Client: The target is the putative N-acetyltransferase YjaB from Bacteroidota: MTTENICIQKYRHSDREQILKVWERSVAATHHFLDPGDFEEIRKLVHGIDFDQFEVYCLKEDKEVVGFIGLADRKIEMLFLSPDHFGKGFGRKLVEFAVSAHQTDSVDVNEQNRDAVEFYEKLGFMAYERRETDDLGFEYPLLRMSLDRV

The starting minibinder is: SERAAVQELEKNVSKETLDFAKKLVRENPEALILGNREATEKKIADEVKEKMGLTDEQYEIMKKIVKYYMKLLARSLFARAGQFQ

Predicted complex (target, then binder):
């Protein structure tokens, strides 16, 4: 009898290869709103990212990374799941960890990523601001969401 | 918070200078690549100093501001590419 071991652990550099695989497969399965040329540019950059600049946590099932969440300044910076594990409540588990253990209360989402907006809404986040640019000046329909505390 | 600390630093330079720094960060995404960040931070801070005529004091402040903007670069990348699915 096999008992699954599901845990959330802080990222280590040895997890890097698995995180990148999760990201790539997740985005390939879900990000149809991205121009193919933009996707290729983003893929190149993500494969080079220094994840040590974030507070990254890996969700592991039987020691395999199946999703990860990155946090900074009480904000979710990134959240990705392997497509093989969609529909298992793992995204909710990672967000609940961020809220309870790290007092995370906000996320910025590209409004064109309607599935992500819906996901966060179901978890109690509510849009409170819409912008045409982010703080660095990139132009996209930025939706700022926070836990429903108003 | 880091954001608030940087906002205080930003008061030491013009908005035009900050906008130019942000533009250079947006134009140099290779800074995200492991091992390239510090060299790119220096390159950008040096270019801002030269083009905007920064004093030595402003240059030291700009290095801290650029370092923060580089952190925002990754945030922007993941927000634009979509976060969760």
């Amino acid at each position: 009898m096999t008992t699954e071991n599901i845990c959330i652990q802080k990222y280590r550099h040895s997890d890097r290869e698995q995180i990148l695989k999760v990201w790539e497969r997740s985005v390939a399965a879900t990000h149809h709103f991205l121009d193919p040329g933009d996707f290729e540019e983003i893929r190149k950059l993500v494969h080079g990212i220094d994840f040590d600049q974030f507070e990254v946590y890996c969700l592991k099932e039987d020691k395999e990374v199946v999703g990860f969440i990155g946090l900074a300044d009480r904000k979710i910076e990134m959240l990705f799941l392997s497509p093989d594990h969609f529909g298992k409540g793992f995204g909710r588990k990672l967000v609940e960890f961020a809220v309870s253990a790290h007092q995370t209360d906000s996320v910025d989402v590209n409004e064109q990523n309607r599935d992500a907006v819906e996901f966060y809404e179901k978890l109690g986040f509510m849009a409170y601001e819409r912008r045409e640019t982010d703080d660095l000046g990139f132009e996209y329909p930025l939706l700022r969401m926070s836990l429903d505390r108003v | 918070s880091e954001r608030a600390a940087v906002q205080e630093l930003e008061k030491n330079v013009s908005k035009e200078t900050l906008d130019f720094a942000k533009k250079l960060v947006r134009e140099n995404p290779e800074a995200l690549i492991l091992g390239n960040r510090e060299a790119t931070e220096k390159k950008i801070a040096d270019e801002v100093k030269e083009k905007m005529g920064l004093t030595d004091e402003q240059y030291e402040i700009m290095k801290k501001i650029v370092k923060y903007y580089m952190k925002l670069l990754a945030r922007s990348l993941f927000a634009r590419a979509g976060q969760f699915q």

Consultant: Every structure and binding outcome here is a computed prediction, with nothing measured experimentally.

Client: The first candidate swaps P to Y at position 29 and Q to Y at position 83. What happens?

Consultant: Predicted binding is about unchanged, so the start remains the running best. In helix 3, Y29 keeps the contact with target L45 and adds a hydrogen bond to target E41. In the tail, Y83 leaves target E77 and M78 for H31, F33 and N113.

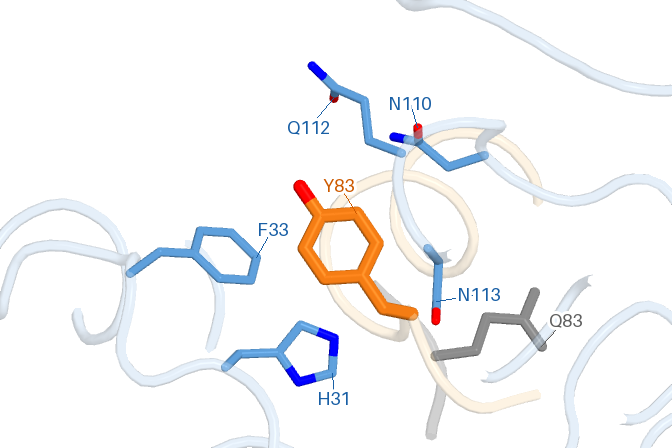
Q to Y at position 83 near target H31, F33 and N113, with the old binder overlaid on the new pose (old side chain gray, new orange, target blue). Dashes in these pictures mark polar contacts in a single prediction; a bond that most other predictions lack is treated as absent in the text.

Client: And I to S at position 33 with R to I at position 80?

Consultant: They make little difference in silico. S33 only grazes target G48, which isoleucine rested against. In helix 5, I80 keeps target F138 but loses Y140 and a backbone hydrogen bond to N110.

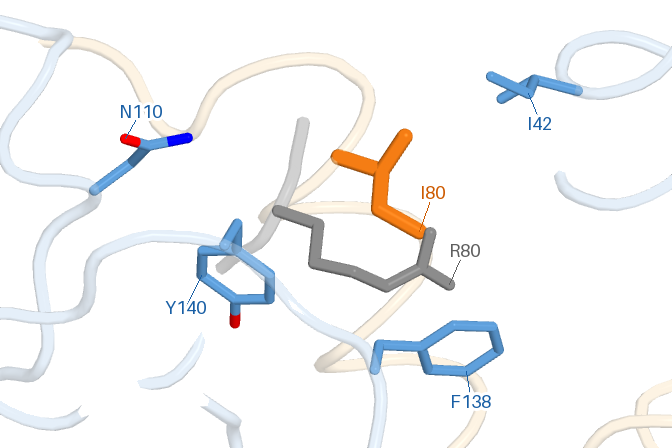
R to I at position 80, with target N110, F138 and Y140.

Client: What about R to M at position 80?

Consultant: Another computed tie. Methionine preserves arginine's contacts with target N110, F138 and Y140, suggesting the charge is dispensable.

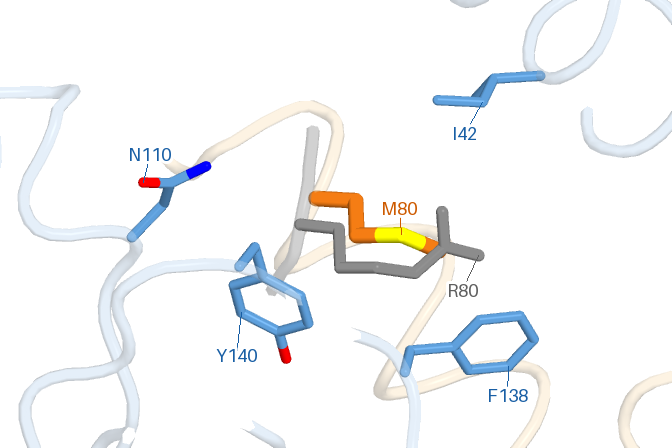
R to M at position 80, beside target N110, F138 and Y140.

Client: F to Q at position 84?

Consultant: It performs about equally in silico. This tail residue gives up close contact with target L79, L81 and F119, so its ring appears nonessential here.

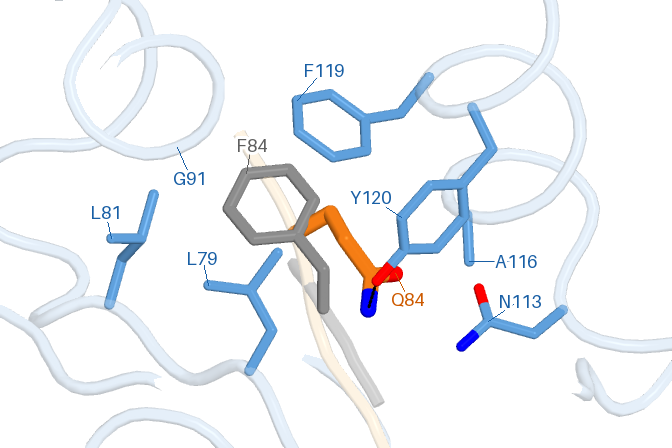
F to Q at position 84, with target L79, L81 and F119.

Client: How about L to F at position 32 and F to W at position 78?

Consultant: The pair is predicted to diminish binding sharply, and no reliable pose emerges. Binder L32 lay against target L45, and F78, in helix 5, among target V46, I49, F51, M78 and F80. Either larger residue might crowd its site.

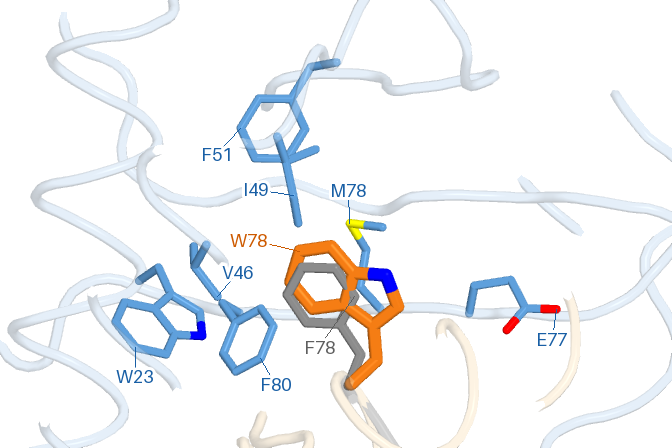
F to W at position 78, among target V46, I49, F51, M78 and F80.

Client: A to R at position 79?

Consultant: This outperforms in silico and becomes the running best. From helix 5, alanine touched target Y140 and made a backbone hydrogen bond with N110. Arginine reaches target D108 and L142 and forms a salt bridge with D134. Placing a positive charge among acidic residues plausibly explains the gain.

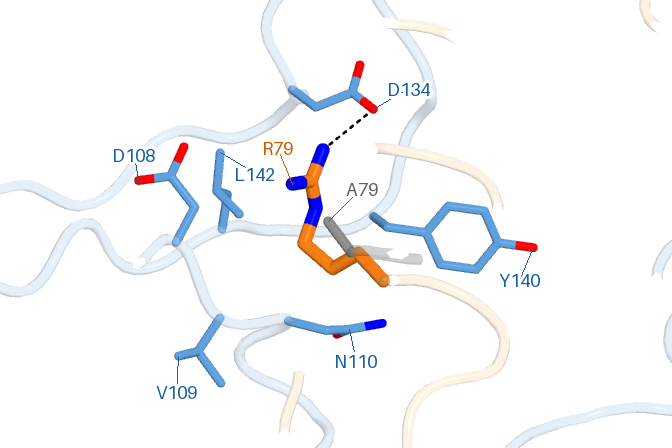
A to R at position 79, with target D108, D134 and L142.

Client: E to M at position 30 plus Q to E at position 85?

Consultant: That candidate underperforms badly in silico. Position 30, in helix 3, only brushes target L45 either way. The terminal residue abandons hydrogen bonds to the target backbone at M78, D108 and N110, moving to L81, G91 and F119. That displacement is the likelier cause.

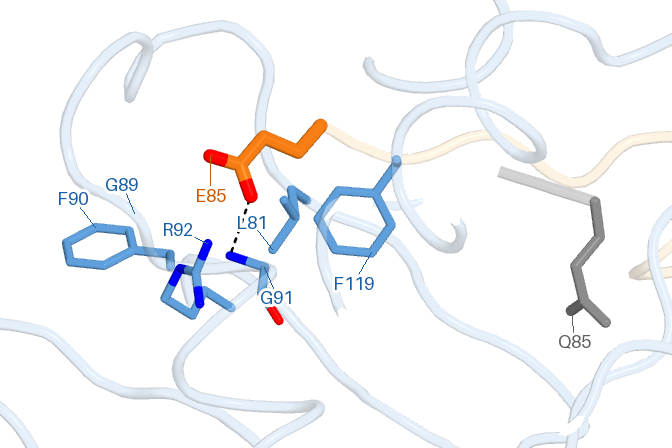
Q to E at position 85 near target L81, G91 and F119, with the old binder overlaid on the new pose.

Client: R to D at position 3 with R to F at position 26?

Consultant: Predicted binding falls steeply, and the model finds no trustworthy placement. In helix 2, binder R26 hydrogen-bonded to the backbone of target L136 and lay along G137 and F138. Phenylalanine cannot supply that bond, but the charge reversal in helix 1, near target K75 and R144, could also matter.

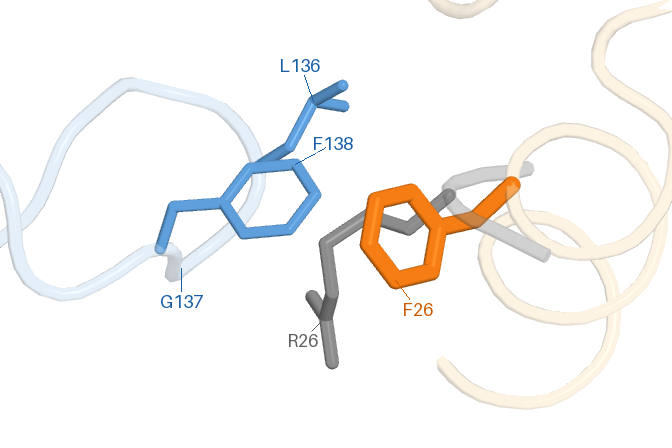
R to F at position 26, beside target L136, G137 and F138.

Client: A to I at position 74 and R to F at position 75?

Consultant: Together they are predicted to boost binding, and join R79 in the running best. Both sit in helix 5. I74 adds target I49 to alanine's contact with F54. F75 gives up a salt bridge with target E77 but nestles against F54, A72, E77 and M78. Fuller coverage of this largely hydrophobic patch probably helps, though neither swap alone can be credited.

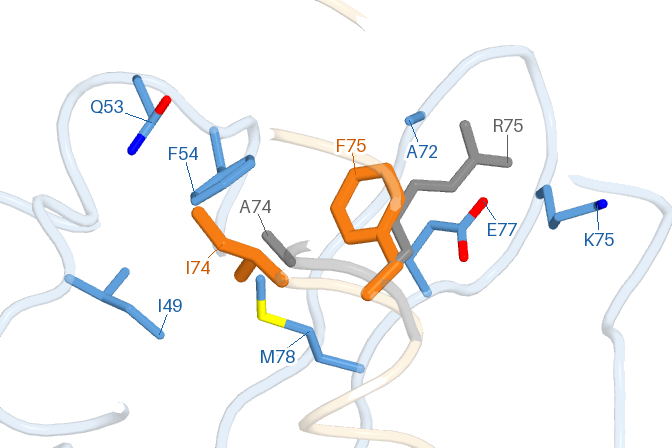
A to I at position 74 and R to F at position 75, with target I49, F54, A72, E77 and M78.

Client: S to Y at position 1 and S to R at position 76?

Consultant: The result underperforms in silico. Y1, at the N-terminus, loses serine's hydrogen bond to target D73. In helix 5, R76 turns a hydrogen bond with target D134 into a salt bridge, while binder R79 loses its contacts with target D108 and N110. The neighboring arginines may compete.

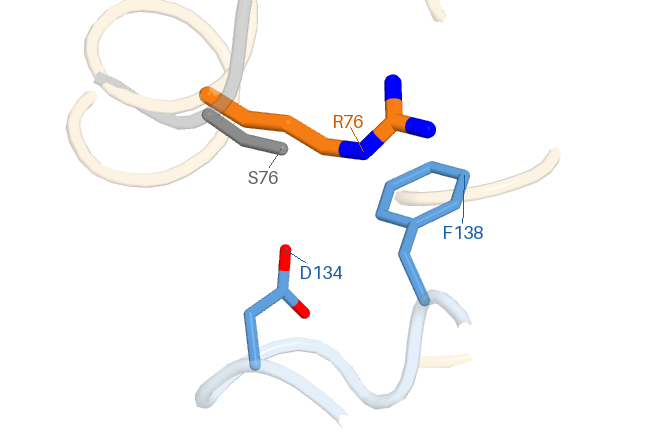
S to R at position 76, with target D134 and F138.

Client: F to V at position 78?

Consultant: Valine is predicted to diminish binding. It retains target M78 and F80 but no longer reaches W23, V46, I49 or F51, presumably leaving this hydrophobic pocket underfilled.

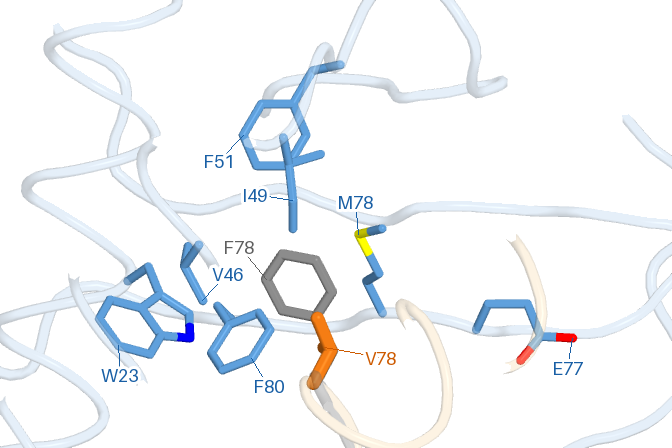
F to V at position 78, among target W23, V46, I49, F51, M78 and F80.

Client: L to D at position 77?

Consultant: It underperforms in silico. From helix 5, leucine covered target I42, L45 and V46, whereas aspartate makes no lasting contact. A short, charged side chain probably suits that oily surface poorly.

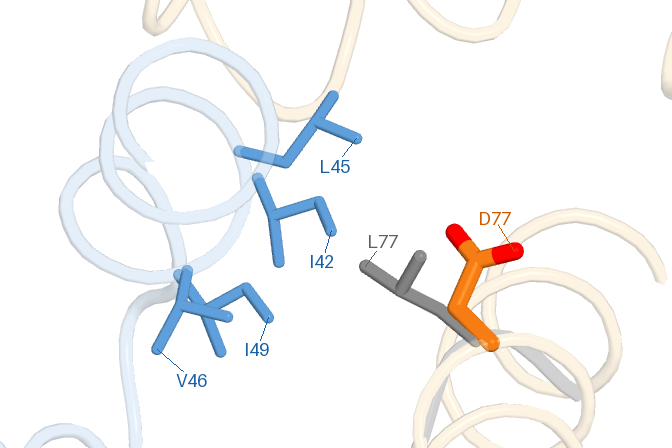
L to D at position 77, facing target I42, L45 and V46.

Client: R to E at position 3 with F to T at position 78?

Consultant: Here the predicted loss of binding is large. E3 gains salt bridges with target K75 and R144, but loses D73 and sits near the like charge of D135. Small, polar T78 keeps only target F80. The emptied pocket likely contributes, as with valine.

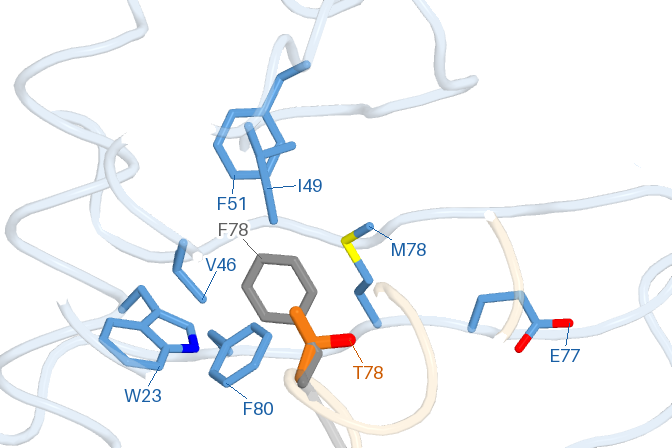
F to T at position 78, with target W23, F51, M78 and F80.

Client: A to G at position 31 and F to R at position 75?

Consultant: This candidate underperforms the running best in silico. R75 regains its salt bridge with target E77 but loses F54, A72 and M78, which argues for the ring. Position 31 has no consistent target contact either way, although glycine could loosen helix 3.

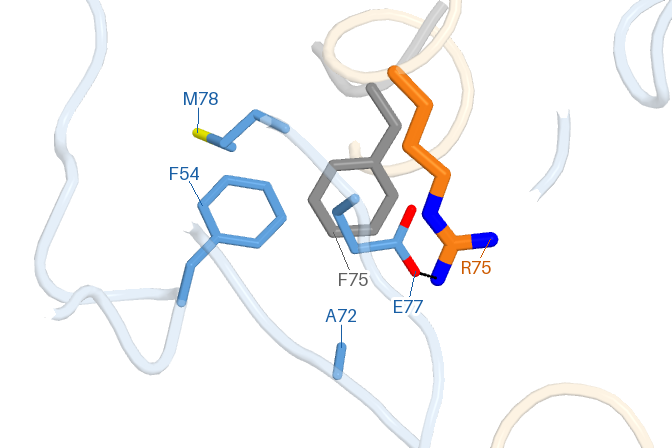
F to R at position 75, with target F54, A72, E77 and M78.

Client: I to F at position 74?

Consultant: The swap is predicted to diminish binding. The ring adds target F51 and M78 to I49 and F54, yet binder R79 loses its hold on target N110. The extra bulk may shift helix 5.

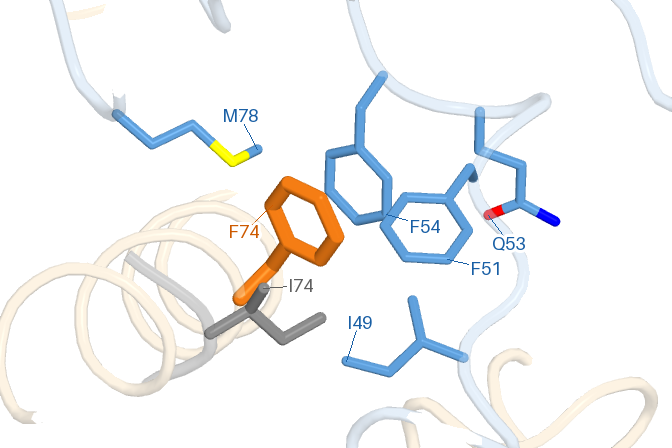
I to F at position 74, near target I49, F51, F54 and M78.

Client: Q to I at position 85?

Consultant: Isoleucine underperforms in silico. It touches target F119 but forfeits glutamine's contact with V107 and hydrogen bonds to the backbone at I76, D108 and N110. Since glutamate also leaves this site, the neutral amide seems to anchor the tail.

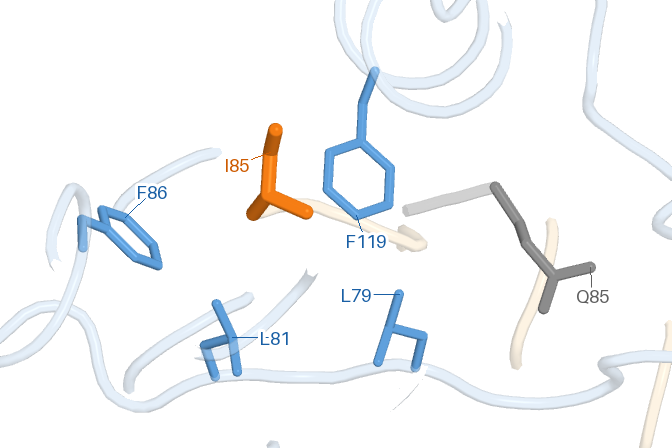
Q to I at position 85 near target L81 and F119, with the old binder overlaid on the new pose.

Client: R to E at position 26 plus L to S at position 73?

Consultant: They are predicted to diminish binding. E26 keeps target F138 but loses G137 and the hydrogen bond to L136. In helix 5, S73 merely skims target L136, where leucine covered both it and F138. Both loosen the modelled grip on one target loop, so either could be responsible.

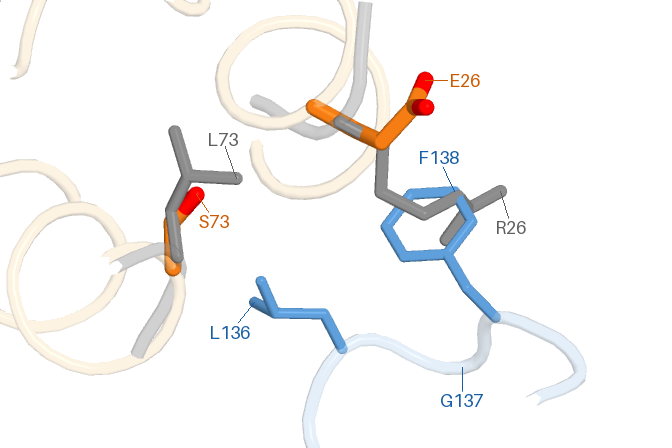
R to E at position 26 and L to S at position 73, with target L136, G137 and F138.

Client: L to F at position 72?

Consultant: Predicted binding drops. Either residue leans from helix 5 onto target L136. Binder R79 and Q85 lose some contact with the target, but nothing local explains the decline.

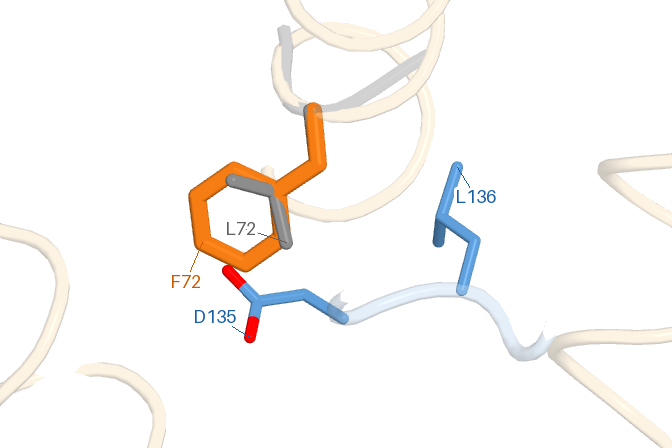
L to F at position 72, beside target D135 and L136.

Client: S to H at position 1 and I to M at position 74?

Consultant: The combination underperforms in silico. H1 loses the hydrogen bond to target D73, while M74 still meets target I49 and F54. The lost bond or methionine's flexibility could be the cause.

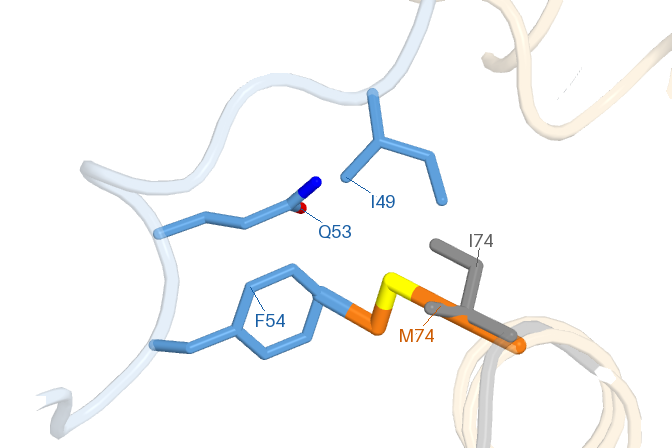
I to M at position 74, with target I49, Q53 and F54.

Client: Which design is best overall?

Consultant: The one carrying A to I at position 74, R to F at position 75 and A to R at position 79. It far outperforms the start in silico, with a confidently predicted interface: SERAAVQELEKNVSKETLDFAKKLVRENPEALILGNREATEKKIADEVKEKMGLTDEQYEIMKKIVKYYMKLLIFSLFRRAGQFQ

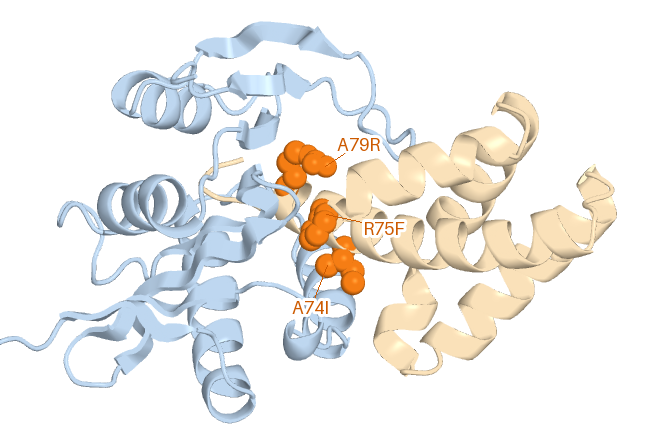
The final complex, target pale blue and binder pale orange, with side chains differing from the start as orange spheres.

Client: What does this target want from a binder?

Consultant: The predictions favor a hydrophobic face on binder helix 5: I74 and F75 around target F54, L77 over target I42, L45 and V46, and F78 filling the pocket by target W23 and F51. They favor polar anchors too, with R79 at target D134 and Q85 along the target backbone. Less certainly, they support keeping R26 and L73 against the target's L136 loop, and serines at positions 1 and 76.

Binder positions 80 and 84 appear tolerant. The predictions disfavor shrinking F78, putting aspartate at 77, replacing Q85 with isoleucine, or enlarging 72 or 74 to phenylalanine. Extra contacts or salt bridges alone do not ensure better predicted binding.